# Reading a nanobody interface, one replacement at a time

## The starting design and how it sits

The target is an RNA polymerase sigma factor 70 region 4 type 2 domain-containing protein from Tumebacillus; the chain used here may be only one domain of it. Sigma factors help bacterial RNA polymerase find its promoters.

Target sequence: MGMVKRDIDKGRRMADVFDYGSTAALKTALRSLHKLRLSAEQGCPTAQAILIDLKTALGEYKSDEVLGRVVVTDRQKEAIVLHLIDDRSLQETAQLLGVDPTAISHRVASGLKRMMHFLQTGRAA

The binder is a nanobody, a single antibody domain that reaches its target mainly through three loops: CDR1, CDR2 and CDR3. Residues are numbered straight along each chain, not by an antibody scheme.

Starting binder: DVQLQESGGGLVQAGGSLRLSCAASGSTSGIAVRGWWRQAPGKEREFVARIDRSGETQLADSVKGRFTISIDSAENTLALQMNRLKPEDTAVYYCFAVPWTLYWGQGTQVTVSS

The two are predicted to dock like this:
């Protein structure tokens, strides 16, 4: 379950409780994704829901399955996965992808904005 | 989880060509990018090429015009066509894939004799 319920108007699932109001909060969730994955494998439904929300917002499926639109580009996804989820430095991420570290920083920032917007407005029920 | 298996390496004369393949298996949906790294003896690993799901590519400057990267999505196989090979292309070539974490293959040796 992936909810953030900060007050009565947000709903009750873990996705509804999770605060998608800032990119900092989303970044923290992504840095914790391996911990969430472990919890989900142990049967925690809350962790399972959060993981589904994050992977959906990361564009796990590059297809019309996500309302016919891509949430993040593949360039944004690869940067977020390597830099935030796998906890690699901007320099190492840039080197792995053959680009400048400034490009990685920009892709992460813009990708996080797209993910946050999707999680707040276009989340599938 | 994703498993990657490279093939197609070998010994070739300078000016020759080789085609590397990387078969991917397991949970391969959601792979945003696939590509190749290489590592020559005594050198750090270097980026060679990448391709995303839309078919957009990027190649290292040192191989532009000589190497082509492609995907056969029906066979879930990444390919690197290497033409006009030079001795400095001698290295172990690794395929990589990024679904939601980085996966690497075991590598395949390419040796270019002068």
């Amino acid at each position: 379950m992936g909810m953030v319920k900060r007050d009565i108007d947000k709903g009750r699932r873990m996705a509804d409780v999770f605060d998608y109001g800032s990119t900092a909060a989303l970044k923290t969730a992504l840095r914790s994704l391996h911990k969430l994955r472990l919890s989900a494998e142990q049967g925690c439904p809350t962790a399972q829901a959060i993981l589904i929300d994050l992977k959906t917002a990361l564009g796990e499926y590059k297809s019309d399955e996500v309302l016919g639109r891509v949430v993040v580009t593949d360039r944004q996804k690869e940067a977020i996965v390597l830099h935030l989820i796998d906890d690699r430095s901007l320099q190492e991420t840039a080197q792995l992808l053959g680009v400048d570290p400034t490009a990685i920083s920009h892709r992460v920032a813009s990708g996080l904005k797209r993910m946050m917007h999707f999680l707040q407005t276009g989340r599938a029920a | 989880d994703v498993q990657l298996q490279e093939s197609g390496g070998g010994l070739v004369q300078a000016g020759g060509s080789l085609r590397l393949s990387c078969a991917a298996s397991g949970s391969t949906s959601g792979i945003a990018v696939r590509g190749w790294w290489r590592q020559a003896p005594g050198k750090e690993r270097e980026f060679v090429a990448r391709i995303d799901r839309s078919g957009e590519t990027q190649l290292a400057d040192s191989v532009k015009g000589r190497f082509t990267i492609s995907i056969d999505s029906a066979e879930n196989t990444l390919a690197l066509q290497m033409n006009r090979l030079k001795p400095e292309d001698t290295a172990v070539y690794y395929c990589f894939a990024v679904p939601w974490t980085l996966y690497w293959g075991q590598g395949t040796q390419v040796t270019v004799s002068s």

Nothing here was tested at the bench: the structures and the effects on binding are all a model's predictions.

In the modelled complex, the binder lies across a largely helical, highly charged surface. From CDR2, R50 forms a salt bridge with the target's E78, R53 with its D74 and E56 with its R75. In CDR3, V98 rests on the target's V81 and L82, W100 on its L33 and R37, and T101 hydrogen-bonds to its D86. Framework residues W37 and F47 cover the target's L96, L97 and G98. CDR1 adds A32, against the target's D74 and K77.

Each variant below is compared with the parent sequence, meaning the best design so far. Try to answer each question before reading on.

## CDR1 beside K77, CDR3 beside V81

Is the combination of A32V in CDR1, R53K in CDR2 and P99L in CDR3 likely to strengthen binding? Yes, likely: the model predicts a plain gain, and all three replacements enter the parent sequence. V32 stays against the target's D74 and K77, while K53 keeps the salt bridge to D74 but loses R53's backbone hydrogen bond there. L99 only grazes the target's K77 and V81, where P99 had a backbone hydrogen bond to K77. The whole binder also shifts, and R50 now reaches L96. Valine's extra nonpolar surface may help, but the trio cannot be separated.

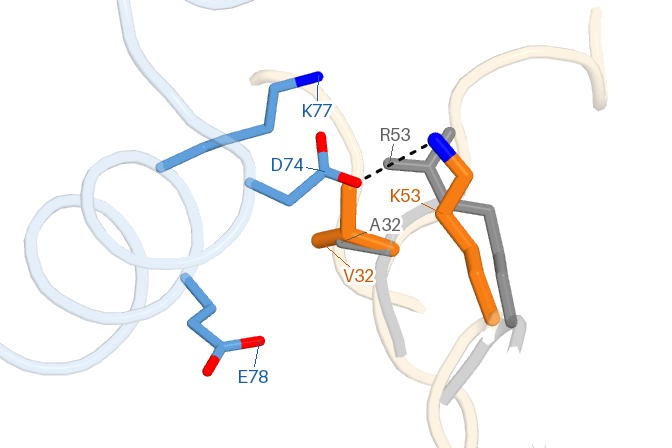
R53K and A32V near the target's D74, K77 and E78, with the old binder laid onto the new pose; old side chains are gray, new ones orange and the target's residues blue. The close-ups each come from a single predicted structure, whose polar contacts are dashed; the discussion ignores those that don't recur across predictions.

Would you be able to tell whether S29R in CDR1, together with V98P and L99M in CDR3, damages the interface? Yes, binding likely suffers, and by a large margin, so the parent sequence stays as it was. Before the change, S29 has no steady contact, V98 nestles against the target's E78, V81 and L82, and L99 touches lightly. Afterwards the model cannot settle on a way of docking, so there are no new contacts to read. Proline is rigid and may disturb the loop around V98, though any of the three could be responsible.

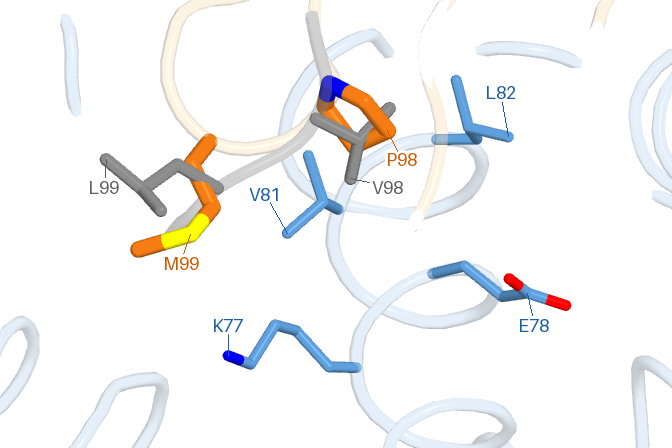
V98P and L99M near the target's K77, E78, V81 and L82, with the variant laid onto the earlier design's pose.

## The CDR2 arginine

Suppose R50W were present in CDR2. Would this binder become a poorer binder of the target? Yes, a much poorer one, by prediction, and the parent sequence keeps R50. That arginine's side chain hydrogen-bonds to the backbone of the target's L96 and L97 and lies against both residues. With W50, the model finds no dependable placement. Tryptophan is bulky and uncharged, so it probably cannot replace arginine's hydrogen bonding here.

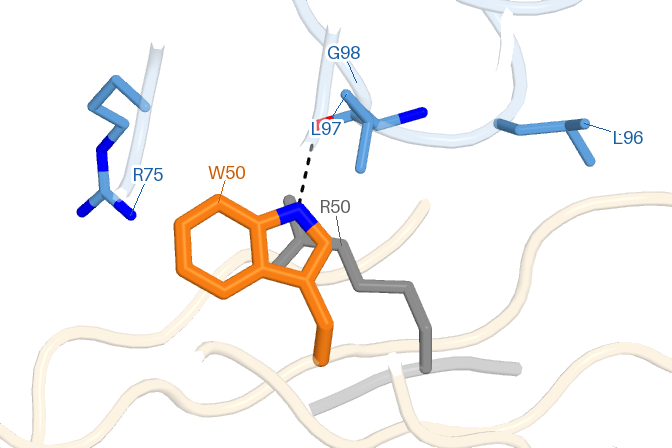
R50W near the target's R75, L96, L97 and G98.

Does R50Y, combined with G30D and V32G in CDR1, favour binding or disfavour it? It disfavours it strongly, the model predicts, and none of the three is kept. R50 loses the same role at L96 and L97, V32 gives up its side chain beside the target's D74 and K77, and G30 had only a slight contact with K77. The docking is again unresolved. Tyrosine, like tryptophan, lacks arginine's positive charge, which may matter, but the blame cannot be divided among the three.

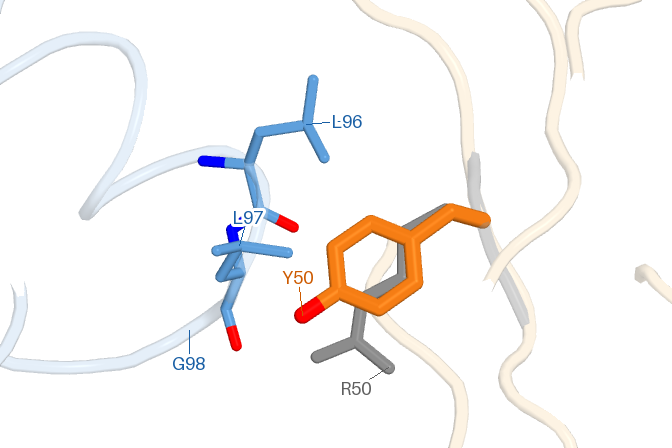
R50Y near the target's L96, L97 and G98, with the variant laid onto the earlier design's pose.

## The CDR1 edge and the CDR3 tip

With respect to the target, does the variant with S29F in CDR1, K53R in CDR2 and W100D in CDR3 bind more tightly than the parent sequence? Yes, it is predicted to bind more tightly, a plain gain, and all three replacements are carried forward. F29 now covers the target's Y61, K62 and E65, where S29 made no steady contact. R53 bridges both E65 and D74, where K53 reached only D74. D100 forms a salt bridge with the target's R37, replacing W100's contacts with L33, K55 and L58. The binder shifts as well. New charge pairing probably contributes, but the three effects are mixed.

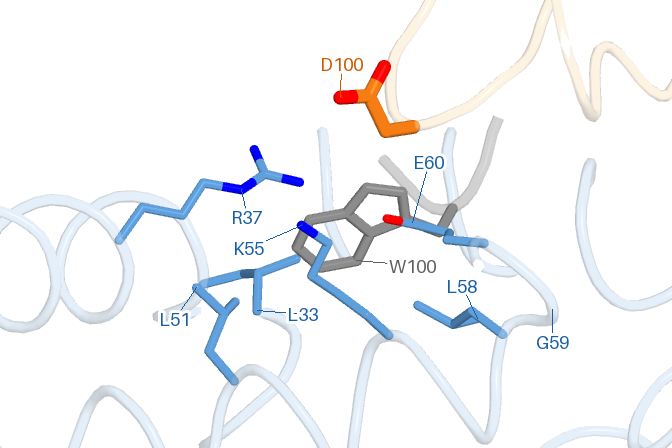
W100D near the target's L33, R37, L51, K55, L58, G59 and E60.

Is V32S in CDR1 likely to strengthen binding? No, it probably weakens it, to a plain degree, so V32 stays. Valine touches the target's D74, K77 and E78, whereas serine keeps only D74. A backbone hydrogen bond from G30 to K77 appears, but it does not make up the predicted loss. Serine is smaller and more polar, so it probably covers this spot less well.

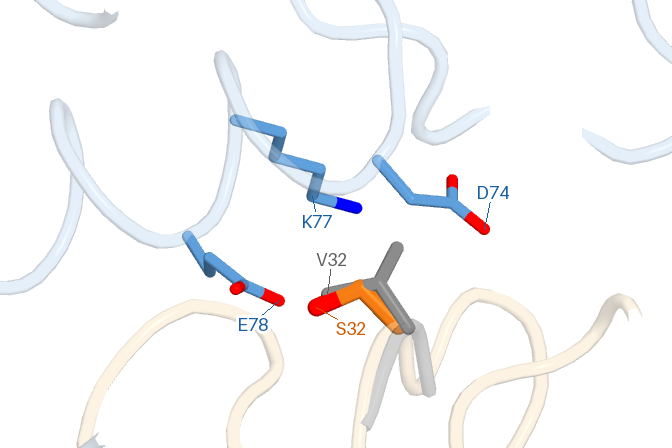
V32S near the target's D74, K77 and E78.

## Back to the centre, then outward

Would you be able to tell whether R50L damages the interface between this binder and the target? Yes, binding likely suffers, with a large predicted loss, and R50 remains. In the current pose, R50 forms a salt bridge with the target's E78 and hydrogen-bonds to the backbone of L97, despite lying near the like-charged R75 and R107. With L50 the model gives no reliable docking. Leucine can offer neither the charge nor the hydrogen bond, which probably explains the loss.

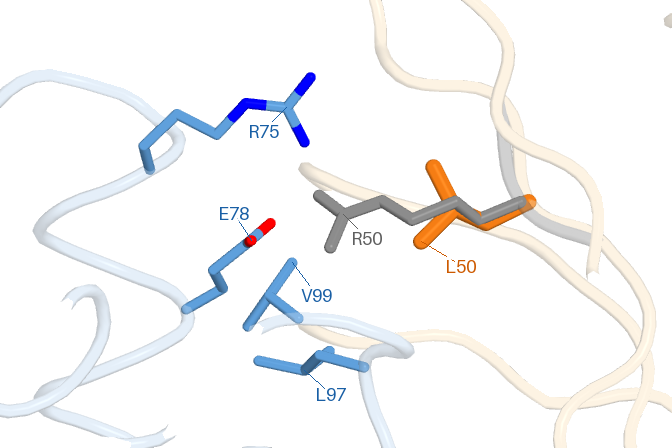
R50L near the target's R75, E78, L97 and V99, with the variant laid onto the earlier design's pose.

Suppose V32H and V33Y in CDR1 were present along with Q58T in CDR2. Would this binder become a poorer binder? Yes, a far poorer one, by prediction, and the parent sequence is unchanged. V32 and V33 both lie against the target's E78, V32 also meeting D74 and K77, while Q58's side chain hydrogen-bonds to the backbone of G98. No trustworthy pose emerges for the variant. Two larger side chains may crowd a close contact, but the model does not show which replacement matters most.

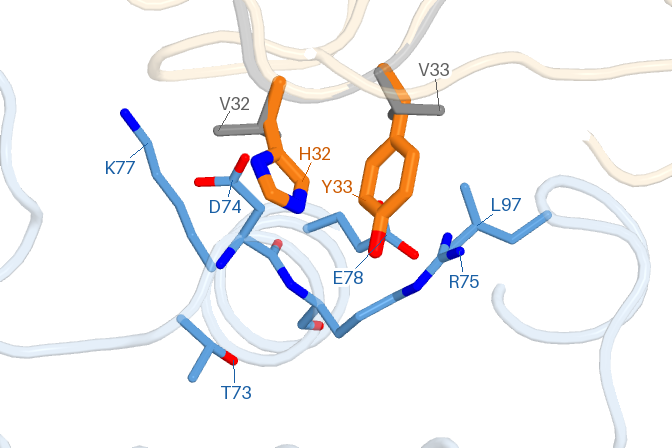
V32H and V33Y near the target's T73, D74, R75, K77, E78 and L97, with the variant laid onto the earlier design's pose.

Does the set F29D in CDR1, R53K in CDR2 and V98H in CDR3 favour binding or disfavour it? It disfavours it, with a large predicted loss, and nothing is carried forward. F29 had covered the target's Y61, K62 and E65, R53 had bridged E65 and D74, and V98 had sat on E78, V81 and L82. The variant's docking is left uncertain. An acid at 29 would lie near the target's acidic E65, a likely source of repulsion, but the other two changes may share the blame.

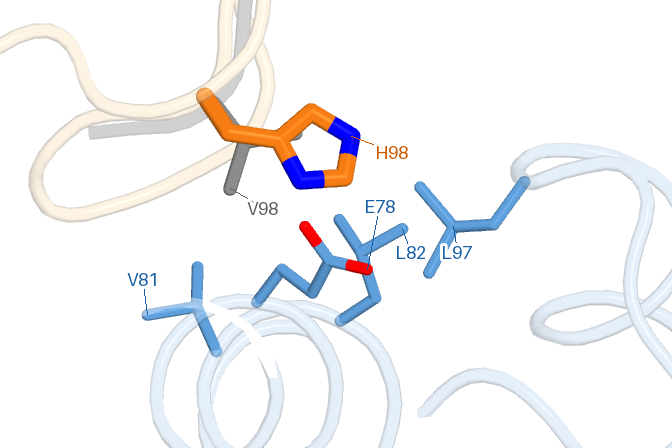
V98H near the target's E78, V81, L82 and L97, with the variant laid onto the earlier design's pose.

## The E60 corner

With respect to the target, does the L99R variant bind more tightly than the parent sequence? Yes, it is predicted to bind more tightly, a plain gain, and R99 joins the parent sequence. L99 in CDR3 had only skimmed the target's K77 and V81. R99 lies along E60 and forms a salt bridge with it, F29 now reaches E60 too, and G30's backbone bonds to K77. As the only change, L99R earns the credit, and the opposite charges at 99 and E60 are the likely reason.

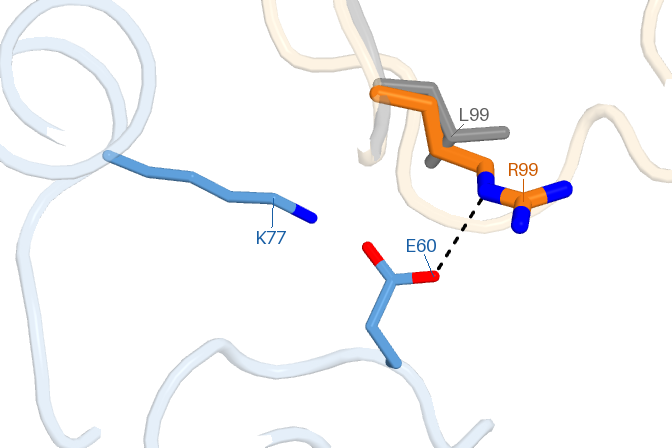
L99R near the target's E60 and K77.

Is F29S in CDR1 likely to strengthen binding? No, it probably weakens it, to a plain degree, and F29 stays. Phenylalanine spreads over the target's E60, Y61, K62 and E65, while serine has only a faint contact with K62. The lost aromatic surface is the likely cause. This single replacement also suggests that F29 matters in its own right.

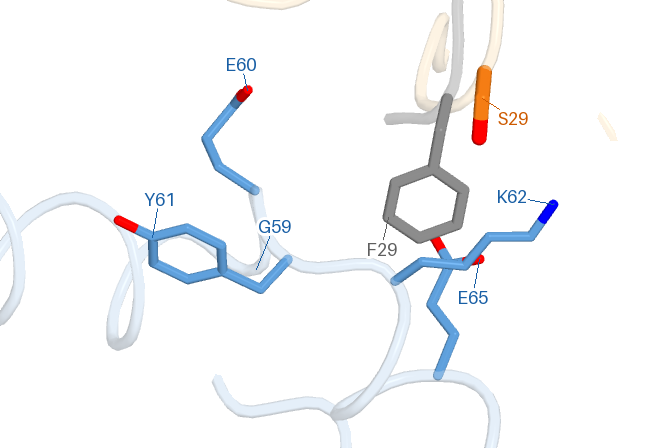
F29S near the target's G59, E60, Y61, K62 and E65.

## CDR1 and CDR2 together

Would you be able to tell whether V33I in CDR1, with R50S and R53K in CDR2, damages the interface? Yes, binding likely suffers, by a large margin, and the parent sequence stands. I33 loses V33's contact with the target's E78. S50 keeps the hydrogen bond to L97's backbone but not the salt bridge to E78, and K53 holds D74 but not E65. The binder's R34 picks up a salt bridge with E78, which evidently does not compensate in the model. Weaker charge pairing is a plausible reason, shared among the three.

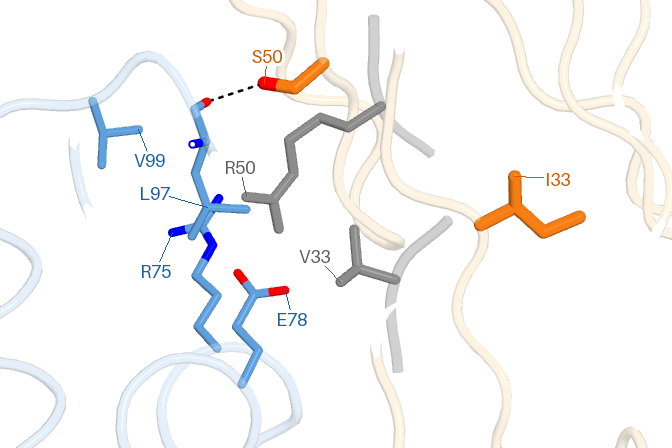
R50S and V33I near the target's R75, E78, L97 and V99.

Suppose G30E and V32N in CDR1 were present with T101Y in CDR3. Would this binder become a poorer binder of the target? Yes, a much poorer one, by prediction, and none is adopted. E30 replaces G30's backbone hydrogen bond to K77 with slight contacts, N32 loses E78, and F29 keeps only K62. Y101 gives up T101's hydrogen bond to D86 but gains one to R37, along with contacts to H34 and I85. Adding an acid near the target's E60 may be unfavourable, though the causes cannot be split.

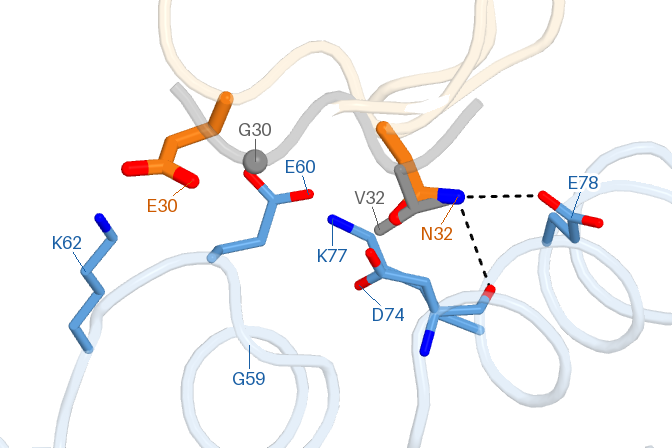
V32N and G30E near the target's G59, E60, K62, D74, K77 and E78.

Does V32I in CDR1 favour binding or disfavour it? It disfavours it, the model predicts, to a plain degree, so valine stays. I32 touches the same target residues as V32: D74, K77 and E78. The differences lie nearby, where F29 loses E60, G30 loses its backbone bond to K77 and V33 loses E78. Isoleucine is slightly larger, which may unsettle these neighbours; its own contacts do not explain the result.

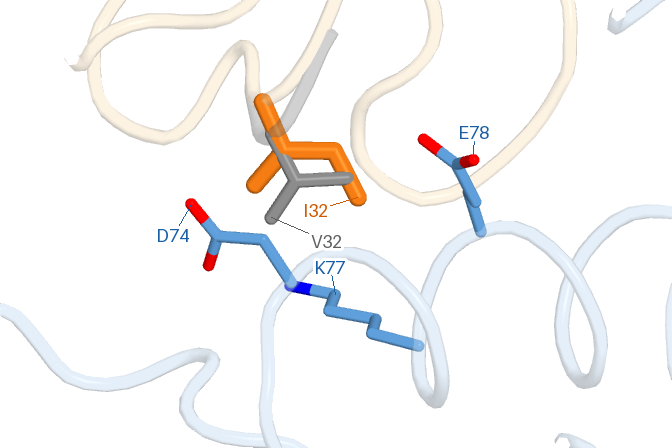
V32I near the target's D74, K77 and E78.

## CDR1 and the CDR3 tip again

With respect to the target, does the variant carrying V32K in CDR1 and D100Q and L102N in CDR3 bind more tightly than the parent sequence? No; binding is predicted to be far weaker, and the parent sequence is kept. V32 had its three contacts, D100 its salt bridge with the target's R37, and L102 a backbone hydrogen bond to D86. The model no longer places the binder with any assurance. K32 would bring positive charge near K77, and Q100 cannot form D100's salt bridge; either may contribute.

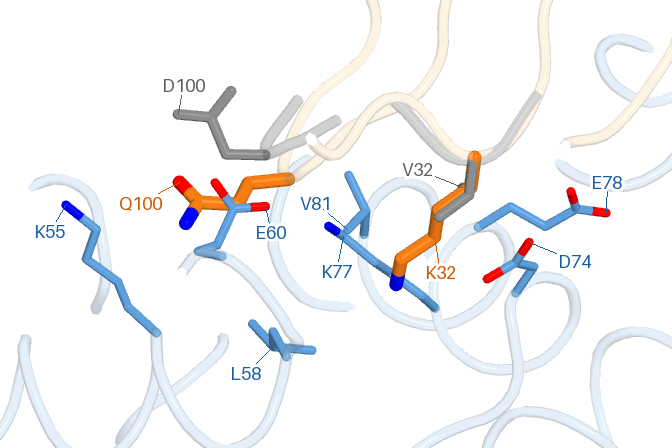
V32K and D100Q near the target's K55, L58, E60, D74, K77, E78 and V81, with the variant laid onto the earlier design's pose.

Is the combination of G30Y in CDR1, R53N in CDR2 and D100W in CDR3 likely to strengthen binding? No, it probably weakens it greatly, and all three are set aside. The parent sequence has G30's backbone hydrogen bond to K77, R53's salt bridges to E65 and D74, and D100's to R37. The variant yields no clear docking. Both N53 and W100 are uncharged, so lost charge pairing is a reasonable inference, with G30Y's share unknown.

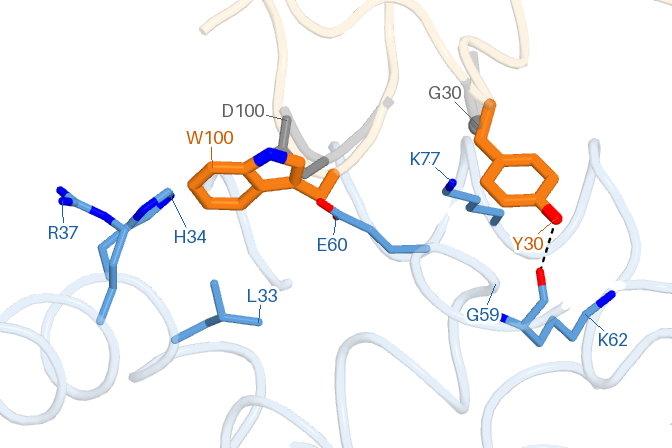
D100W and G30Y near the target's L33, H34, R37, G59, E60, K62 and K77.

Would you be able to tell whether F29Y and V32Y in CDR1, with D100N in CDR3, damage the interface? Yes, binding likely suffers, again by a large predicted margin, and the parent sequence holds. Y29 keeps K62 and hydrogen-bonds to E65, but leaves E60 and Y61. Y32 gains hydrogen bonds to K77 and to G59's backbone, yet loses E78. N100 has only weak contacts, and the salt bridge from R99 to E60 disappears. New polar contacts probably fail to repay the lost charge pairs, though no single change can be blamed.

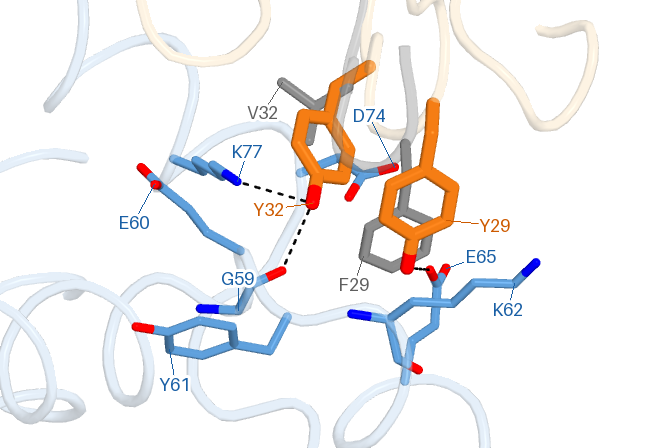
F29Y and V32Y near the target's G59, E60, Y61, K62, E65, D74 and K77.

Suppose V32N were present alone. Would this binder become a poorer binder of the target? Yes, a far poorer one, by prediction, so V32 is retained. N32 still meets the target's D74 and K77 but loses E78, and F29 loses E60. Asparagine's polar side chain probably suits this contact less well than valine, although so few lost contacts hardly account for so large a drop.

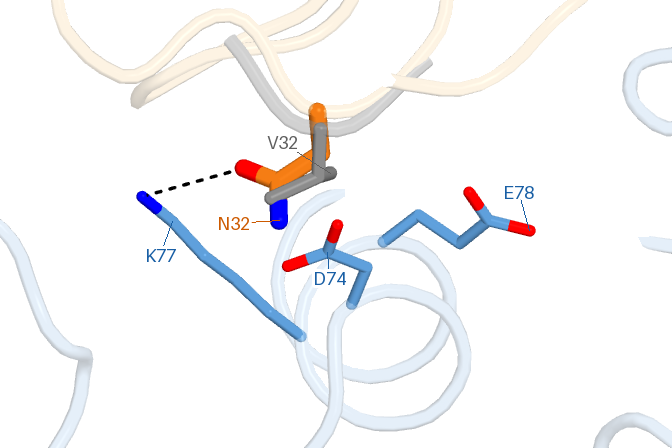
V32N near the target's D74, K77 and E78.

## The best design as a whole

The best design is the parent sequence that came out of L99R. It differs from the start by S29F, A32V, P99R and W100D, with position 53 back to arginine. Its binding is predicted to be far better than the start's, and the model is confident of its interface.

Best binder: DVQLQESGGGLVQAGGSLRLSCAASGSTFGIVVRGWWRQAPGKEREFVARIDRSGETQLADSVKGRFTISIDSAENTLALQMNRLKPEDTAVYYCFAVRDTLYWGQGTQVTVSS

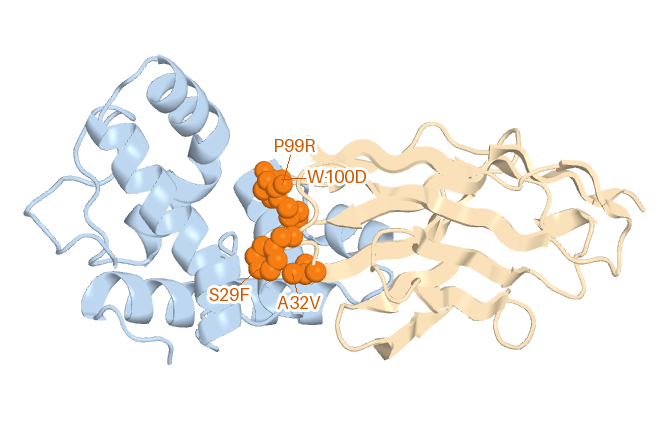
The whole complex, with the target in pale blue, the binder in pale orange and the side chains that differ from the start as orange spheres.

## What this target wants from a binder

The predictions favour arginine at position 50, where it can pair with the target's E78 and hydrogen-bond to the backbone of L97. Tryptophan or leucine alone brings a large predicted loss, and tyrosine and serine appear only in failing combinations.

Position 32 favours a compact, nonpolar valine against D74, K77 and E78. Serine, isoleucine and asparagine each do worse alone, so both polarity and extra size look risky. Position 29 favours phenylalanine over serine beside E60 to E65; tyrosine and aspartate were seen only in company. At 99, arginine facing E60 is predicted to beat leucine.

Other lessons are less certain. Aspartate at 100, facing R37, arrived with two other changes, and its replacements were never tried alone. Position 53 seems to want positive charge near D74 and E65, but arginine and lysine were never compared directly. V98 is best left alone for now, since proline and histidine appeared only in failing sets. The same caution covers G30, V33, Q58, T101 and L102. Overall, the predictions favour matching the target's charges with opposite ones, keeping the CDR1 contact small and nonpolar, and avoiding uncharged substitutes for R50.